# Side-chain swaps in a minibinder against a Pyxidicoccus Uma2 family endonuclease

The target is a Uma2 family endonuclease from Pyxidicoccus.

Target sequence: MSSELTSAFQAFPGRRWTAEEYDALVRSGILAEDERVELLEGALVPMTPPGPAHTNLIARLTMALAVASQGKALVSPQSPLSCGDSRPQPDLAVLPLSEDREDRLPRKALLVVEVADSSLARDRLKSAIYARAGIPEYWLVDVAARTVEVHTEPTARRDARYRTVHLLGVEDTLTTPALPKLKLPLGTLFGRGRH

Starting minibinder sequence: MRRSKWYAVVADEDGNEILGAELDSRTRRARVRLPGQPIQEYRYSIEGDTVTFTNIDTGEVYEVEADPANQSDVILLYLFVKAVLRAARQ

This is the structural model for those sequences.
Amino acid sequence: MSSELTSAFQAFPGRRWTAEEYDALVRSGILAEDERVELLEGALVPMTPPGPAHTNLIARLTMALAVASQGKALVSPQSPLSCGDSRPQPDLAVLPLSEDREDRLPRKALLVVEVADSSLARDRLKSAIYARAGIPEYWLVDVAARTVEVHTEPTARRDARYRTVHLLGVEDTLTTPALPKLKLPLGTLFGRGRH
Amino acid sequence: MRRSKWYAVVADEDGNEILGAELDSRTRRARVRLPGQPIQEYRYSIEGDTVTFTNIDTGEVYEVEADPANQSDVILLYLFVKAVLRAARQ
């Protein structure tokens, strides 16, 4: 799926960044001195530094996912995934152990988690990227709303998306087939943090 | 013959494009378009570990450091983009 980000391309009719070009930039070491930058469908997207609430939620989620994995999956925080022509950096990913490698970025994930204050355009773009990559489950955690959108049943059609979206709130318990031992009451997840 | 022209697009987290850029290493030119502004063109030169981009119309200068082992066209384009973005935020 191609992305029509803006009309700025009219002056520079050319190709967007390829994943290989981005990977070469990463290998150069130059990005290690910068803020995080994702490659999303050919565009470089600088990431805004997270605030304390975002960071604390990621920490609590990391603990819950790691404990539930029982060493049978790798919990990867804030690290790039190889999703076709994109290199997103989700807040968390649960990876099969076969993706614990030193020679390439992970290409598969059992679950991807984004913690956000919500951006409709970004959420739609990254959701499509993960769905097209065949990632079976995607969580969008909304810090302000204290909700989790659980996206499942990815389709690899022209408009890649998740066919099923369930919205969970503080009264619900979060589970996933990716980690059968996980039972995470959302009241506990959100309730430990202060507003 | 080696590829000499490279392009970059930078978008914000909402998917809005905030910068389009081109670098041509054969001519040592770089061009940038910010939303609502005309295309700006720079000439660049490399001296040791210093790369200097000079706007051909205004004389505006960006100096960036690049290890001689890290001066591929793609890296130079990224450094140019970063310098422009930093300046635009002021």

All structures and effects on binding described here are computed predictions rather than measurements.

## Tyr78Phe

Predicted affinity for the Tyr78Phe variant goes down relative to the starting design, which remains the reference, the best design so far. Tyr78, on the binder's helix, lies against the target's Leu25, Ile30 and Leu31. Phenylalanine should suit these nonpolar neighbours, yet the variant cannot be placed reliably on the target, suggesting that the hydroxyl matters as well as the ring.

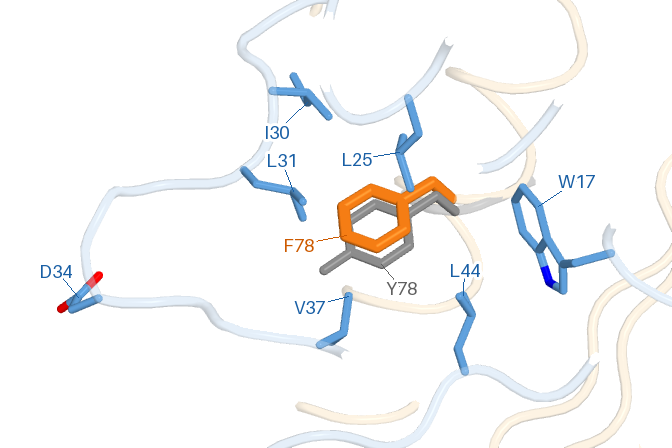
Tyr78Phe near target Leu25, Ile30 and Leu31, with the old side chain gray, the new one orange and target residues blue. Each close-up shows one of several predicted models, with close polar atoms joined by dashes; some don't hold up in repeat predictions, and the text doesn't count them.

## Val10Glu/Glu13Lys

For Val10Glu/Glu13Lys, the prediction is that binding deteriorates, and neither swap is kept. In the reference, Val10 on the first strand touches target Leu44 and Pro46, while the binder's loop residue Glu13 forms a salt bridge with target Arg122 and a hydrogen bond to the backbone of target Thr48. The variant yields no trustworthy complex. A charge on a nonpolar patch and a lysine facing an arginine are both plausible causes.

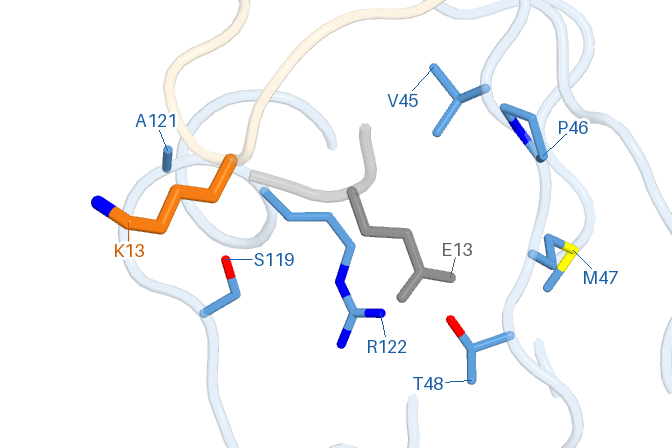
Glu13Lys, with the variant laid onto the earlier design's pose, near target Thr48 and Arg122.

## Lys82His

Once Lys82His is in the sequence, affinity is expected to be much lower, so the lysine stays. From the binder's helix it forms a salt bridge with target Asp34. Histidine, shorter and mostly uncharged, probably cannot sustain that pairing, although the variant's position is too uncertain to confirm this.

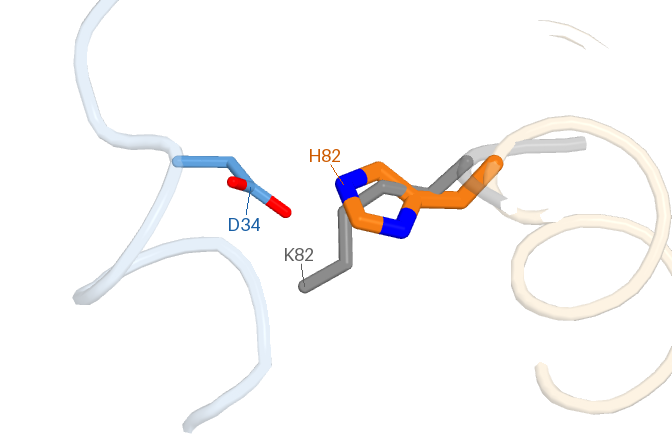
Lys82His beside target Asp34.

## Val9Ala/Gly20Glu

The computed affinity conferred by Val9Ala/Gly20Glu trails that of the reference, and the pair is dropped. On the first strand, Ala9 loses valine's contact with target Phe9 but keeps the backbone hydrogen bond to target Leu44 and adds others to Arg15 and Trp17. On the second strand, where glycine only grazes target Phe12, Glu20 meets target Phe9 and Phe12 and forms a salt bridge with Arg15. These gains leave the decline unexplained, though the lost valine packing may contribute.

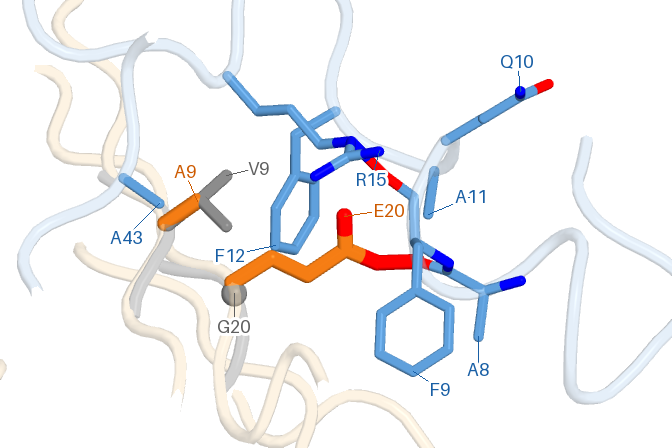
Val9Ala/Gly20Glu with target Phe9, Phe12 and Arg15.

## Arg33Ala/Ile39Glu

The Arg33Ala/Ile39Glu variant is predicted to engage the target more strongly than the reference does, and takes its place. Both original residues, on the third strand and in a loop respectively, rest against target Phe12. Ala33 meets target Phe9 instead, and Glu39 hardly reaches Phe12. Binder Val9 and Pro35 gain contacts with target Arg16 and Leu5, while binder Glu17 leaves target Ala8. Less bulk may let the target's N-terminal segment settle more favorably, but neither swap can be credited alone.

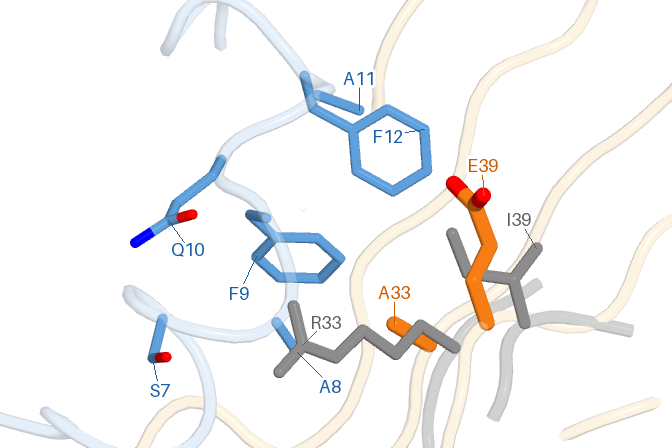
Arg33Ala/Ile39Glu alongside target Phe9, Ala11 and Phe12.

## Arg31Asp

With Arg31Asp, modelled binding is greatly diminished, and the swap is discarded. Arg31, on the binder's third strand, leans on target Phe12; with aspartate, no dependable arrangement emerges. A long, positive side chain can lie along an aromatic ring, and a short carboxylate is likely a poor substitute.

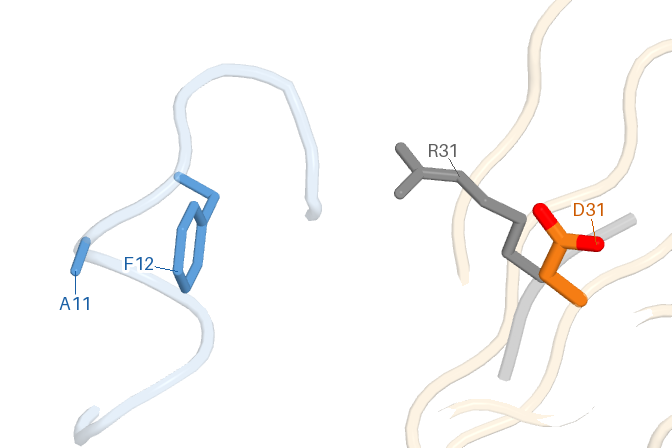
Arg31Asp near target Ala11 and Phe12.

## Tyr78Arg

Predicted affinity for the Tyr78Arg variant goes down sharply, leaving the reference unchanged. Here the binder's tyrosine touches target Leu25, Ile30, Leu31 and Leu44 and hydrogen-bonds to Glu35. The arginine variant has no reliable placement, plausibly because burying a charge among these aliphatic residues is costly.

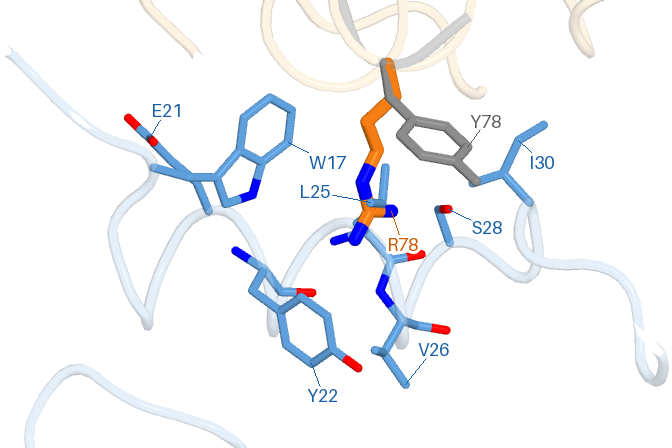
Tyr78Arg, with the variant laid onto the earlier design's pose, near target Trp17, Leu25 and Ile30.

## Lys82Ala

For Lys82Ala, the computed result is that binding deteriorates, so lysine is retained. Its salt bridge, made with target Glu35 in this reference, disappears, and alanine finds no lasting partner. Binder Asn70 also loses its hydrogen bond to the backbone of target Ser28. Together with the histidine variant, this suggests that the target's acidic Asp34 and Glu35 favor a long, positive side chain.

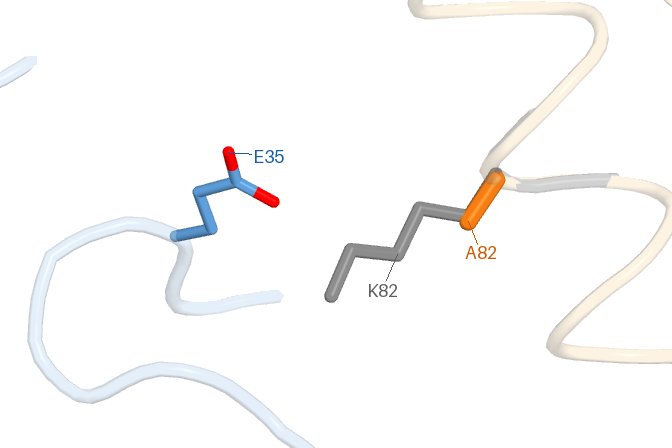
Lys82Ala beside target Glu35.

## Trp6Tyr

Once Trp6Tyr is in the sequence, affinity is expected to be higher, and this variant becomes the reference. Either ring at this first-strand position sits against target Glu21. Elsewhere, binder Glu17 gains a hydrogen bond to target Ser7, and binder Pro35 parts from target Leu5. The smaller ring may fit more easily, but the contacts offer no clear explanation.

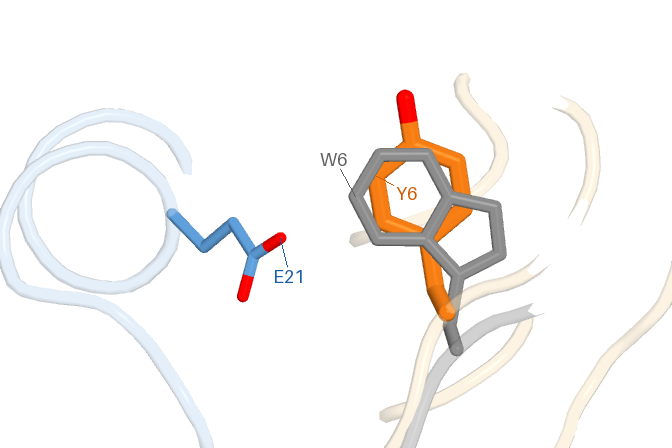
Trp6Tyr next to target Glu21.

## Leu19Tyr

The predicted affinity conferred by Leu19Tyr falls far behind that of the reference, which stands. Leu19, on the binder's second strand, only brushes target Phe9, yet the tyrosine variant gives no credible complex. So light a contact hardly accounts for the loss; the larger ring may disturb the binder's own packing.

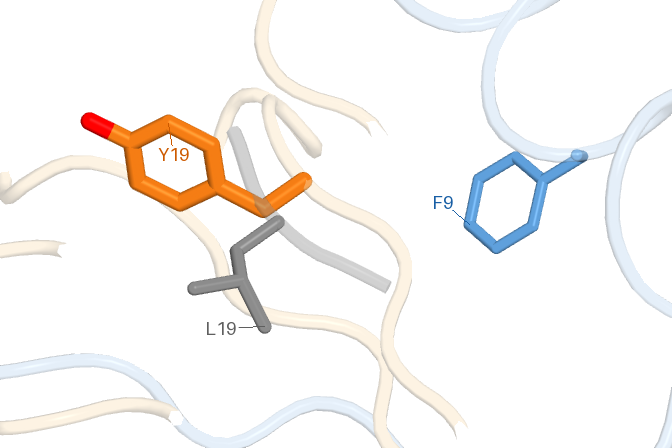
Leu19Tyr near target Phe9.

## Val10Thr

The Val10Thr variant is modelled to engage the target far less strongly than the reference does, and is set aside. Valine fits against target Leu44 and Pro46, whereas threonine retains only a faint touch on Leu44. Binder Glu13 loses its bonds to target Thr48 and Arg122, and binder Tyr7 leaves target Phe12, although binder Val74 gains target Leu25. Since threonine resembles valine in shape, the likely cause is a hydroxyl on a nonpolar surface, unsettling the strand and the loop beyond it.

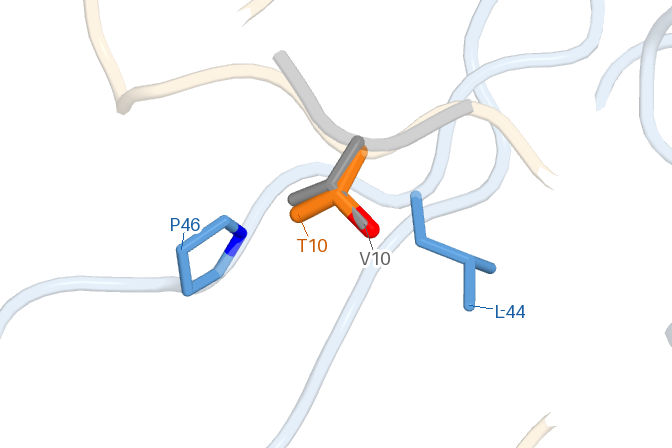
Val10Thr with target Leu44 and Pro46.

## Leu19Gly

With Leu19Gly, computed binding is severely diminished, so leucine stays. The original side chain has only its marginal contact with target Phe9, and the variant's placement is unresolved. That both enlarging and removing it are so costly suggests that leucine supports the binder's fold.

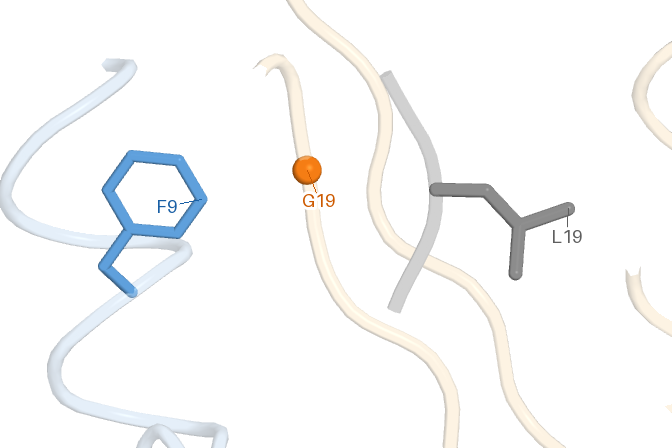
Leu19Gly near target Phe9.

## Ala8Gly

Predicted affinity for the Ala8Gly variant goes up, making it the new reference. Alanine on the first strand presses against target Trp17, which glycine scarcely touches. The neighbouring binder Val9 gains a backbone hydrogen bond to that tryptophan, and binder Val74 shifts from it to target Leu25. Removing the methyl group may let the strand seat better, outweighing the hydrogen bonds lost from binder Glu17 and Tyr78 to target Ser7 and Glu35.

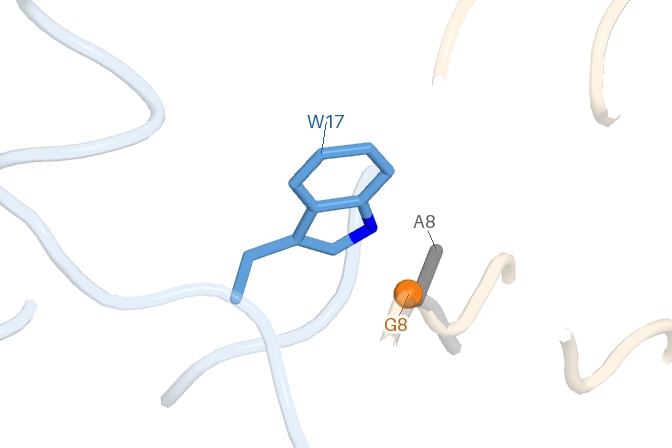
Ala8Gly beside target Trp17.

## Ser4Thr/Gly20Ala

For Ser4Thr/Gly20Ala, the prediction is that binding holds roughly steady, and the swaps are not carried forward. Neither residue at binder loop position 4 contacts the target consistently. Gly20 skims target Phe9, Ala11 and Phe12, whereas Ala20 settles on Phe9 as binder Ala33 loses it. One small contact seems simply to replace another.

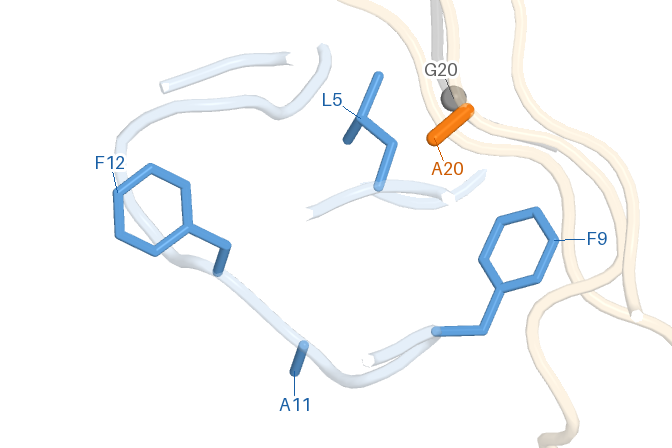
Gly20Ala among target Phe9, Ala11 and Phe12.

## Val74Ser

Once Val74Ser is in the sequence, affinity is expected to be lower, so valine is kept. This helix residue touches target Glu21 and Leu25, but serine reaches only Glu21. Binder Ile75 moves from target Ser28 to Leu25, and binder Tyr7 and Glu17 gain contacts with target Gly14 and Arg15. These apparently fail to make up for valine's nonpolar surface.

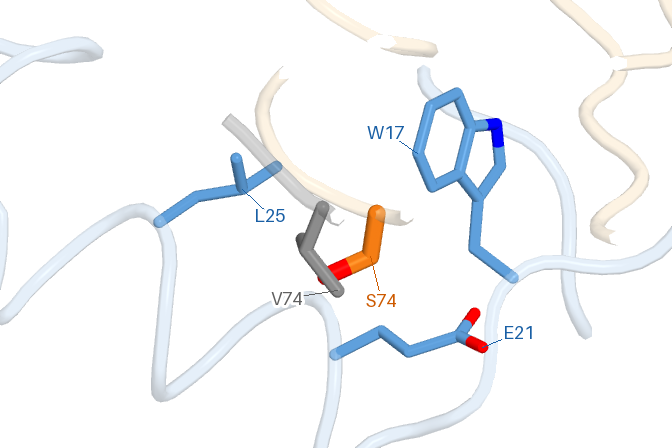
Val74Ser with target Trp17, Glu21 and Leu25.

## Ala33Arg/Tyr78Val

The modelled affinity conferred by Ala33Arg/Tyr78Val trails that of the reference by a wide margin, and the pair is rejected. The restored arginine exchanges target Phe9 and Ala11 for Phe12. Binder Val78 keeps target Trp17, Leu25 and Ile30 but no longer reaches Leu31 or Leu44, while binder Lys82 gains a hydrogen bond to the backbone of target Ile30. An underfilled hydrophobic patch is a likely cost, though the arginine may also contribute.

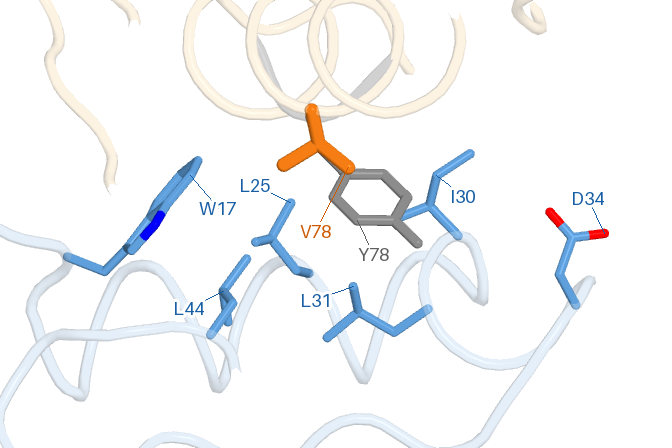
Tyr78Val among target Trp17, Leu25, Ile30, Leu31 and Leu44.

## Trp6Tyr/Ala8Gly/Arg33Ala/Ile39Glu

The best design overall carries Trp6Tyr/Ala8Gly/Arg33Ala/Ile39Glu. It is predicted to bind far better than the starting design, and its interface is modelled with confidence.

Final sequence: MRRSKYYGVVADEDGNEILGAELDSRTRRARVALPGQPEQEYRYSIEGDTVTFTNIDTGEVYEVEADPANQSDVILLYLFVKAVLRAARQ

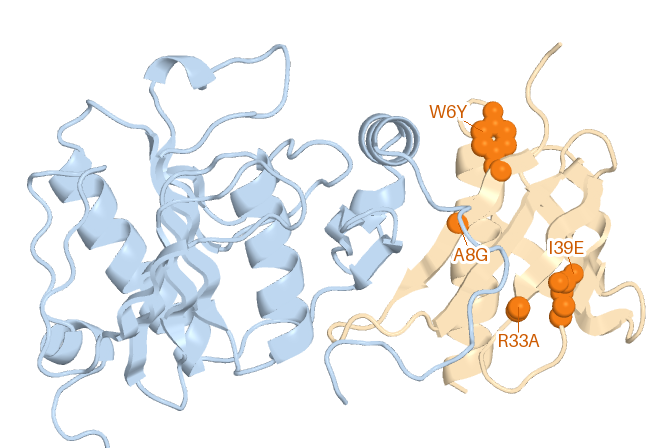
The final complex, with the target pale blue, the binder pale orange and the side chains that differ from the start as orange spheres.

The predictions favor a binder whose first strand pairs with the backbone of target Leu44 through Val9 and Ala11. Around that pairing, they prefer tyrosine at binder position 6, glycine at 8, nonpolar valine at 10 against target Pro46, and glutamate at 13 facing target Arg122.

On the binder's helix, they favor Val74 against target Leu25 and a tyrosine at 78 spanning target Trp17, Leu25, Ile30, Leu31 and Leu44. Lysine is preferred at 82, although in the final complex binder Arg89 supplies the salt bridge to target Glu35. Toward the target's N-terminal segment, they favor binder Arg31 on target Phe12, together with the binder's Ala33 and Glu39 as a pair.

The predictions weigh against polar swaps at binder positions 10 and 74, aspartate at 31, loss of the charge at 82, and replacement of Tyr78 even by phenylalanine. They also disfavor large changes in size at binder Leu19, despite its minimal contact with the target.